The target is the chloroplast small ribosomal subunit protein uS15c from Cycas taitungensis.

Target sequence: MPKNSPIRSSLILKERRRSVESQIYHLTDRILRLTHHLELHRRDYSSQRGLWQILGKRKRLLVYLSKRNRPRYEDLIGQLSIRGLKIR

Starting nanobody, numbered sequentially along its chain: EVQLLESGGGEVQPGGSLRLSCAASGFLFWLYTMHWYRQAPGKQREWVSTISPFGDTDYAESVKGRFTISRDNAKNTLYLQMSSLRAEDTAVYYCAREDLVRLIFFVWGQGTLVTVKP

The two are predicted to dock like this:
């Protein structure tokens, strides 16, 4: 295995392939933070609108991943479950 | 505390109708995808219908055209309007909330029994 040349190309390709998962992780974190914020600030309509947009974007990415690469989708769901150390 | 409380079950004749309700409390209901599931005696729990926070709906093939899922975010309530009921619809019906992080972990209600008399 030619580690020198394929390593740089492979890392770039892996970063592109994982950008969907990274976006879903970031969106999930933002959803949690905005949800906690809105529990305390229910009249913050700007944050409500932002949360709706983030939920929509995450849904589209999840649907895309589930249709294009089911094993990656299932791995992502498993990883999200592990990161949810606060069960309930 | 997160709670889901189903109601509206009962006995009905074939071809009849029932409306199930699920009262939600302890969370921001309008954020969550909600589901109806059912479990007939001796069978596995099966998916019936889903409604997203955006109002998108989906149905199991066995209930399409007969059941309608809806939600009232102002009342924190999920509904299932059931029409043209058949004996095979006899089951305990469960309201379920989809988790925001884990997606496949649901919070479940206690269930409401629907019996379609032969």
């Amino acid at each position: 295995m030619p580690k020198n040349s394929p390593i740089r190309s492979s890392l770039i390709l892996k970063e592109r392939r994982r950008s969907v998962e990274s976006q879903i992780y970031h969106l999930t974190d933002r959803i949690l933070r905005l949800t906690h914020h809105l529990e305390l600030h229910r009249r913050d309509y700007s944050s409500q609108r932002g949360l709706w947009q983030i939920l929509g974007k995450r849904k589209r990415l999840l649907v895309y991943l589930s249709k294009r690469n089911r094993p990656r989708y299932e791995d992502l769901i498993g990883q999200l479950s592990i990161r949810g150390l606060k069960i309930r | 505390e997160v709670q889901l409380l189903e109601s509206g079950g009962g006995e009905v004749q074939p071809g009849g109708s029932l409306r199930l309700s699920c009262a939600a409390s302890g969370f921001l209901f309008w954020l969550y995808t909600m589901h109806w599931y059912r479990q007939a005696p001796g069978k596995q729990r099966e998916w019936v219908s889903t409604i997203s926070p955006f109002g998108d709906t989906d149905y199991a093939e066995s209930v399409k055209g007969r059941f309608t899922i809806s939600r009232d975010n102002a009342k924190n309530t999920l509904y299932l309007q059931m029409s043209s009921l058949r004996a095979e619809d006899t089951a305990v019906y469960y309201c379920a909330r989809e988790d925001l992080v884990r997606l496949i972990f649901f919070v479940w209600g206690q269930g409401t029994l629907v019996t379609v008399k032969p």

All structures and binding outcomes here are computed predictions, and none has been measured in an experiment.

Q: The binder's V101, in CDR3, rests against the target's T28 and L32. Suppose someone makes the swap V101->F. Would that be an upgrade for binding?

A: No, a predicted downgrade, so the starting design remains the running best. The mutant has no reliable modelled pose. Phenylalanine may be too bulky for a spot that suits valine.

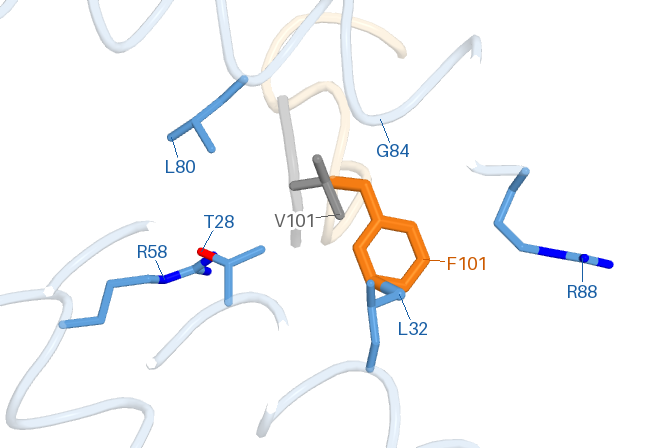
V101->F, with the old side chain in gray, the new one in orange and target residues including T28 and L32 in blue. The close-ups each come from a single predicted structure, whose polar contacts are dashed; the description keeps to bonds found in a majority of the models.

Q: Next door, the binder's L100 touches the target's I31 and makes a backbone hydrogen bond to its R58. Does L100->Y hurt binding?

A: Yes, it is predicted to hurt. The binder's placement becomes uncertain, perhaps because a large ring with a polar tip fits poorly where leucine sits.

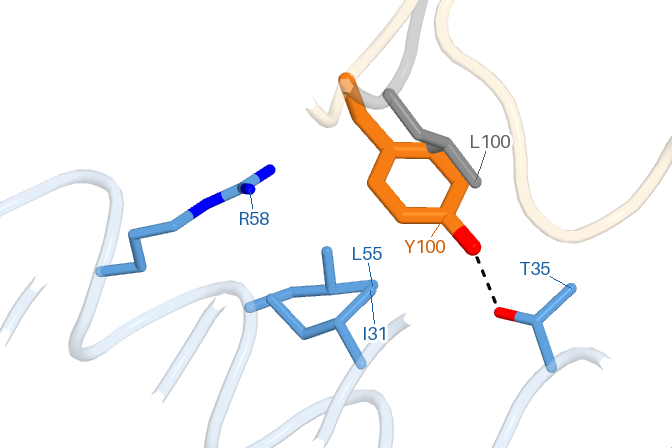
L100->Y beside the target's I31, T35, L55 and R58.

Q: In CDR2, the binder's D56 forms a salt bridge with the target's K59. How does D56->Q stack up against the running best?

A: Behind it on predicted binding, with no dependable pose. Glutamine can form hydrogen bonds but is neutral, so the likely cost is the lost charge pairing with lysine.

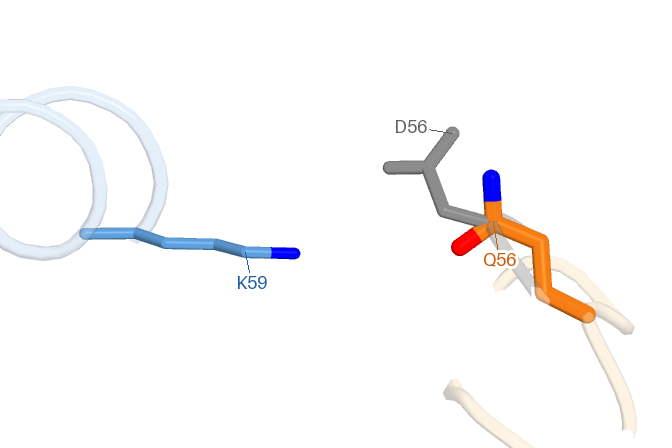
D56->Q beside the target's K59.

Q: The binder's L31, in CDR1, leans on the target's L51. Would swapping in L31->S be an upgrade?

A: No, more of a wash in the prediction, and leucine stays. Serine only grazes the target's T35, L51 and L55. The binder's W30 picks up contact with target L51, which may compensate, while its I104 loses touch with target I77.

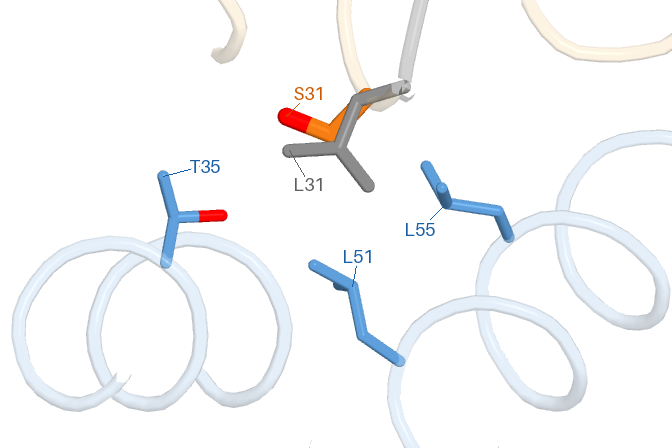
L31->S near the target's T35, L51 and L55.

Q: The binder's L28, in CDR1, lies against the target's L38, E39 and R42, while F105 in CDR3 just brushes target S81. Does L28->T + F105->H hurt binding?

A: Yes, binding is expected to suffer, and no clear pose emerges. Both swaps make a hydrophobic side chain more polar. L28 has more contact to lose, but the two effects cannot be separated.

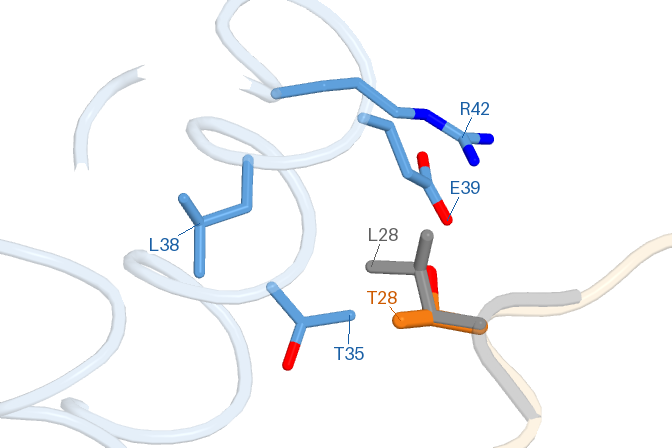
L28->T, with the mutant laid onto the earlier design's pose, near the target's L38, E39 and R42.

Q: The binder's W30, in CDR1, meets the target's L38, Q48 and W52, and its L100 engages target I31 and R58. How does W30->Q + L100->V compare with the running best?

A: It falls behind on computed binding and cannot be placed with confidence. Both side chains shrink, which may loosen the fit of either loop.

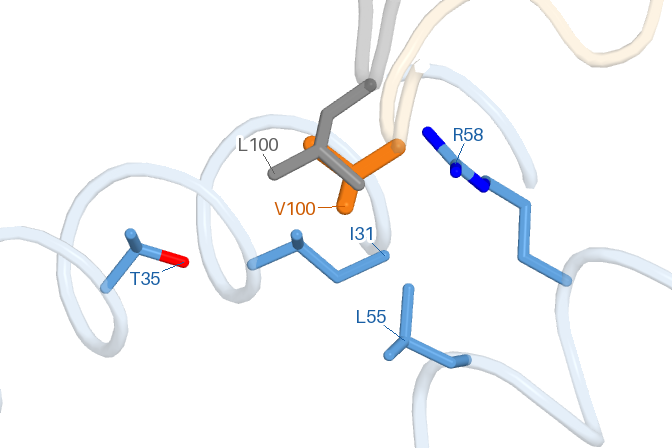
L100->V among the target's I31, T35, L55 and R58.

Q: The binder's D56 pairs with target K59, and L103 in CDR3 sits against target I77. Suppose someone swaps in D56->T + L103->N. Is that an upgrade?

A: No, a modelled downgrade, with no trustworthy pose to inspect. One swap removes a charge and the other puts a polar amide at a hydrophobic contact, so either could be responsible.

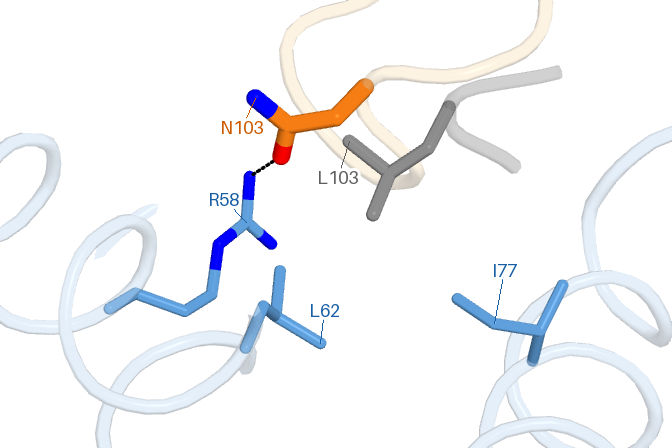
L103->N near the target's R58, L62 and I77.

Q: The binder's S52, in CDR2, makes only glancing contact with the target's K59. Does S52->D hurt binding?

A: No, it is predicted to help greatly, and this mutant becomes the running best. D52 forms a salt bridge with target K59, the pose shifts, and the binder's I104 leaves target I77. The gain probably comes from offering the positive lysine another negative partner alongside the binder's D56.

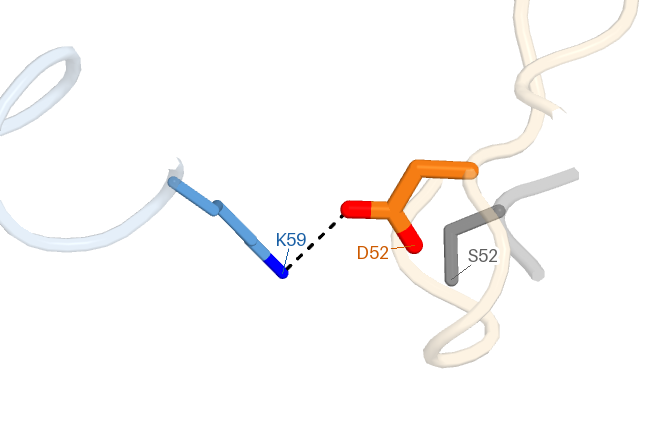
S52->D beside the target's K59.

Q: In this running best, the binder's V101 contacts target T28 and L32, and its I104 contacts target S81. How does V101->P + I104->P stack up?

A: Behind it, by prediction. In a shifted pose, P101 touches target T28 and I82, and P104 has no lasting contact. The binder's R102 reaches target L32, but its L100 loses the backbone hydrogen bond to target R58. Proline restricts the backbone and lacks an amide hydrogen, so the pair may distort CDR3.

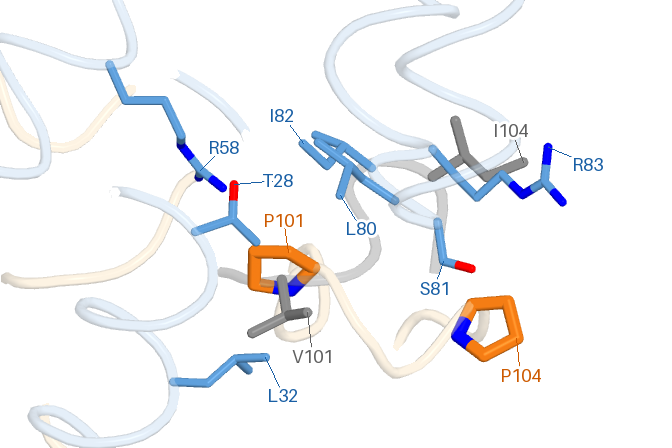
V101->P + I104->P with target residues including T28, L32, R58, S81 and I82.

Q: The binder's D52 bridges to target K59, while R102 in CDR3 skims target L80 and S81. Would D52->Y + R102->V be an upgrade?

A: No, a large predicted downgrade that leaves the pose in doubt. Losing the salt bridge is a plausible cause, though this mutant cannot show what valine contributes.

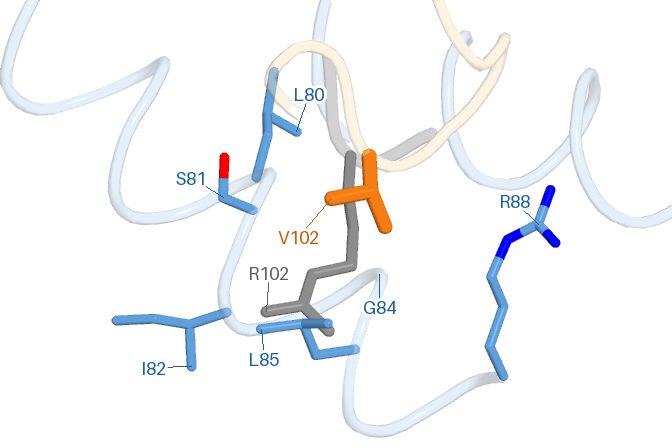
R102->V near target residues including L80, S81 and G84.

Q: In CDR1, the binder's L28 now rests on target L38, and its L31 on target L51 and W52. Does L28->V + L31->E hurt binding?

A: Yes, modelled binding weakens. The binder repositions, with V28 against target R42, and E31 hydrogen bonding to target T35 while still touching L51. The new bond may not repay the cost of a shorter side chain at 28 and a charge in hydrophobic surroundings.

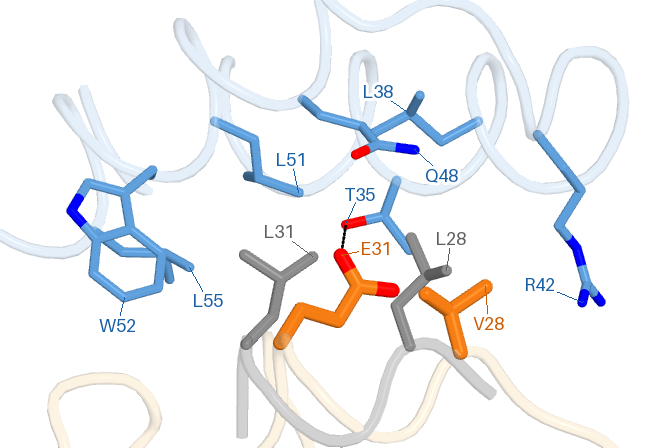
L28->V + L31->E with target residues including T35, L38, R42, L51 and W52.

Q: The binder's D52 holds its salt bridge to the target's K59. How does D52->T alone stack up against the running best?

A: Far behind it on predicted binding, and without a convincing pose. Threonine, like the original serine, offers a hydroxyl but no charge. That supports the inference that aspartate's negative charge is what matters here.

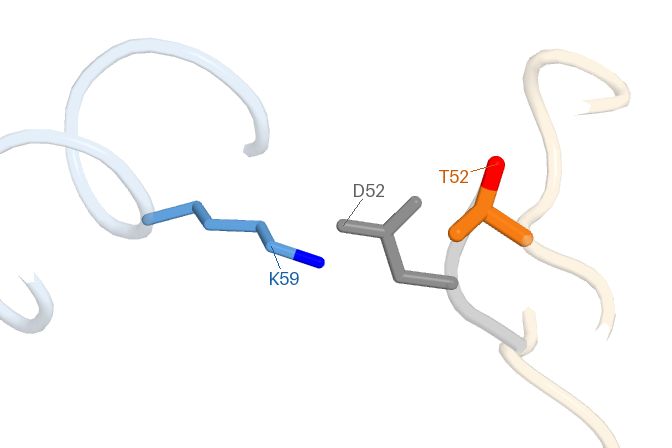
D52->T beside the target's K59.

Q: The binder's R102 only lightly touches the target's L80 and S81. Suppose someone swaps in R102->F. Would that be an upgrade?

A: Yes, a predicted upgrade, and it joins D52 in the running best. F102 settles against target S81, where a flat ring may make closer contact than the flexible arginine does in this design.

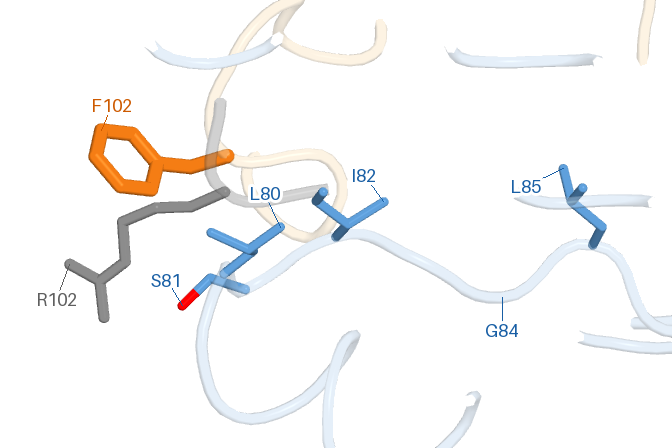
R102->F near target residues including L80, S81 and G84.

Q: The binder's F102 lies against target S81, while its F105 has no consistent target contact. Does F102->R + F105->E hurt binding?

A: Yes, it is expected to hurt. R102 contacts target G84, and E105 finds no steady partner. Undoing the previous gain could account for the drop, so the effect of glutamate is unclear.

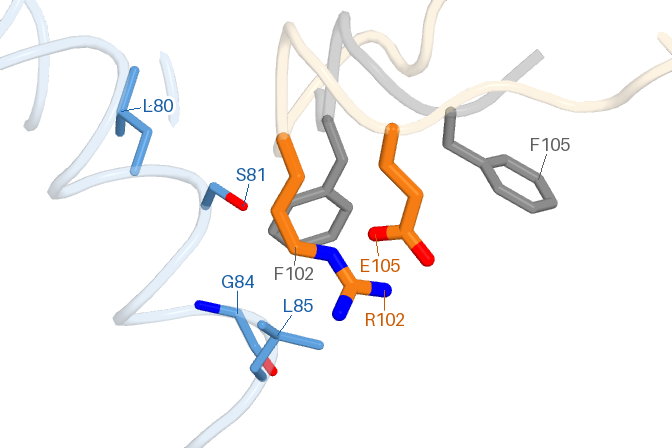
F102->R + F105->E with the target's L80, S81, G84 and L85.

Q: The binder's W30 nestles against target Q48 and W52, and its F102 against target S81. How does W30->H + F102->R stack up against the running best?

A: Ahead of it on predicted binding, so both swaps are carried forward. H30 hydrogen bonds to target Q48. R102 lies against target S81 and hydrogen bonds to its backbone, while the binder's V101 loses a contact with target I31. This mutant differs from the earlier S52->D running best only at position 30, which points to histidine as the useful change. Its compact polar ring may suit the glutamine better than tryptophan does.

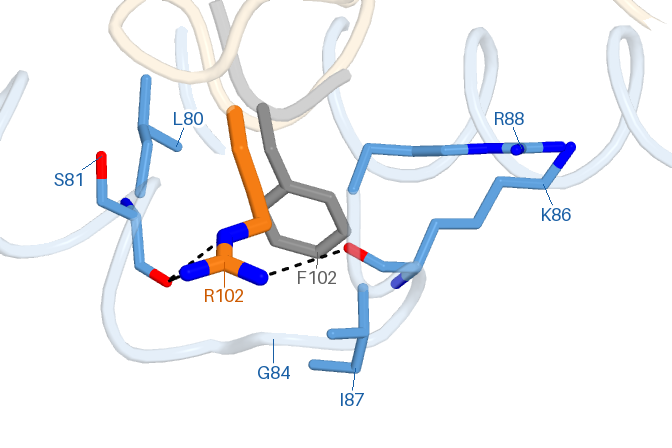
F102->R near target residues including L80, S81 and G84.

Q: The binder's H30 hydrogen bonds to the target's Q48. Would swapping in H30->Q be an upgrade?

A: No, a computed downgrade. Q30 also hydrogen bonds to target Q48, so the contacts do not explain the difference. The shape or rigidity of histidine's ring may matter.

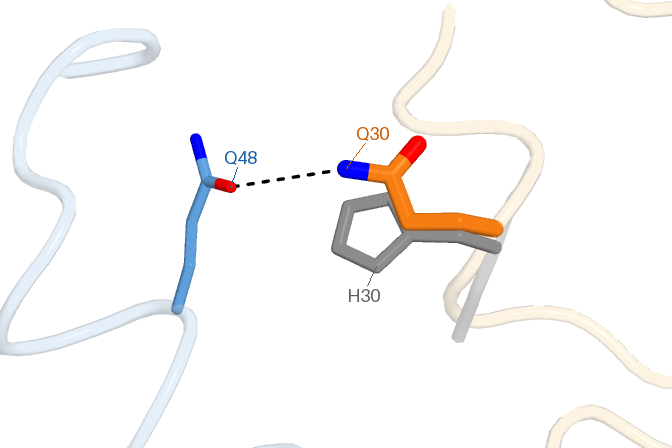
H30->Q beside the target's Q48.

Q: The binder's L100 touches target I31 and L55 and keeps its backbone hydrogen bond to target R58, while its F105 has no stable contact. Does L100->F + F105->M hurt binding?

A: Yes, the prediction is weaker binding. F100 retains leucine's contacts and adds target T35 and L51, while M105 stays unengaged. The contacts give no clear reason for the loss. Crowding by the ring would agree with the earlier tyrosine result, but methionine may also play a part.

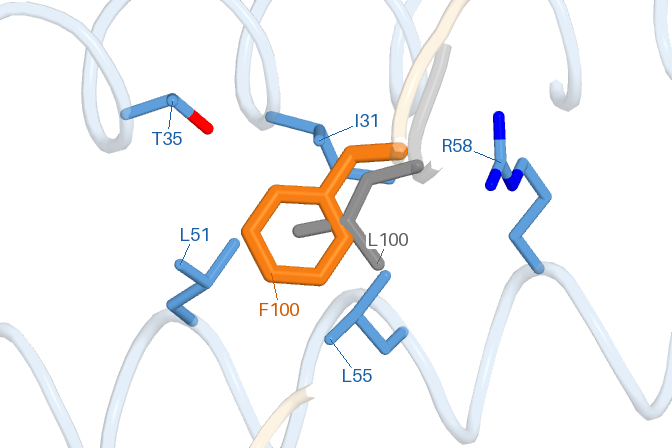
L100->F among the target's I31, T35, L51, L55 and R58.

Q: The binder's P53, in CDR2, scarcely reaches the target's W52. How does P53->V compare with the running best?

A: Far behind it on modelled binding. V53 only brushes target W52 and L55, a change too small to explain the drop. Proline may hold the loop in a shape that positions its binder neighbours, D52 and F54.

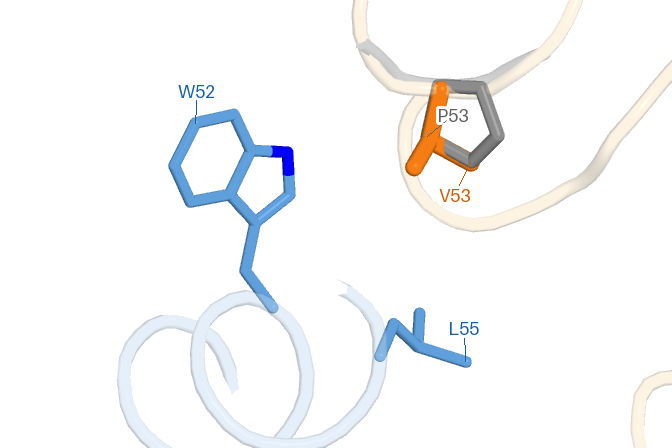
P53->V, with the old binder laid onto the new pose, near the target's W52 and L55.

Q: The binder's L28 contacts target L38, R42 and Q48, and its L103 contacts target R58 and I77. Suppose someone swaps in L28->D + L103->V. Is that an upgrade?

A: No, a large predicted downgrade. D28 only grazes leucine's former partners. V103 moves to target I82 and R83 and makes a backbone-to-backbone hydrogen bond with S81, while the binder's E98 gains contact and a salt bridge with target R83. These additions apparently cannot replace the snug fit of the leucines, though neither swap can be blamed alone.

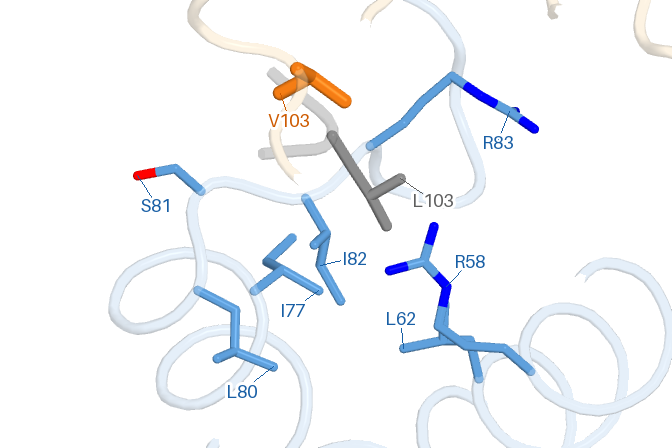
L103->V with target residues including R58, I77, S81, I82 and R83.

The overall best design carries W30->H + S52->D, with position 102 back at its original arginine. It has a confidently modelled interface and is predicted to bind far better than the start.

Final sequence: EVQLLESGGGEVQPGGSLRLSCAASGFLFHLYTMHWYRQAPGKQREWVSTIDPFGDTDYAESVKGRFTISRDNAKNTLYLQMSSLRAEDTAVYYCAREDLVRLIFFVWGQGTLVTVKP

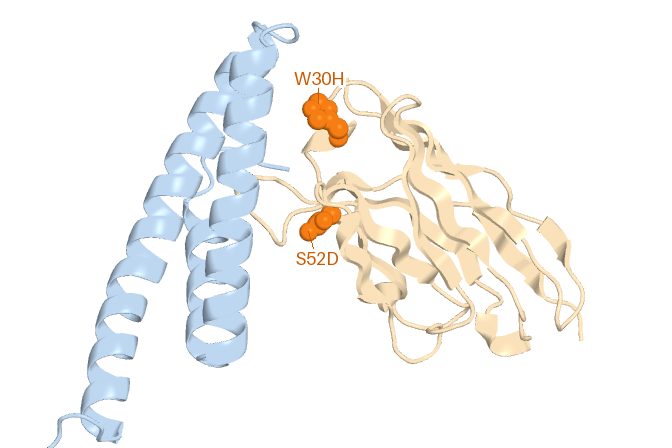
The whole final complex, with the target in pale blue, the binder in pale orange and the side chains changed by W30->H + S52->D as orange spheres.

Against this largely helical site, the predictions most clearly favor negative charge around the target's K59, supplied by the binder's D52 and D56. Between them in CDR2, they favor keeping P53, probably for loop shape. The binder's F54 lies against target W52, L55, G56 and K59, although no mutant tests it.

In CDR1, the predictions favor histidine at 30, facing target Q48, and keeping leucine at 28, against target L38, R42 and Q48. The binder's L31 covers target L51, W52 and L55, though serine does about as well in the starting design. In CDR3, they favor moderately sized aliphatic side chains: L100 against target I31 and L55 with its backbone bonded to R58, V101 against target T28 and L32, and L103 against target R58 and I77. The evidence for binder positions 28 and 103 comes only from paired swaps. At 102, either arginine or phenylalanine can engage target S81, which the binder's I104 also touches.

The predictions argue against neutralizing either CDR2 aspartate, placing aromatic rings at 100 or 101, introducing prolines at 101 and 104 together, or giving up close hydrophobic contact for the sake of new polar bonds.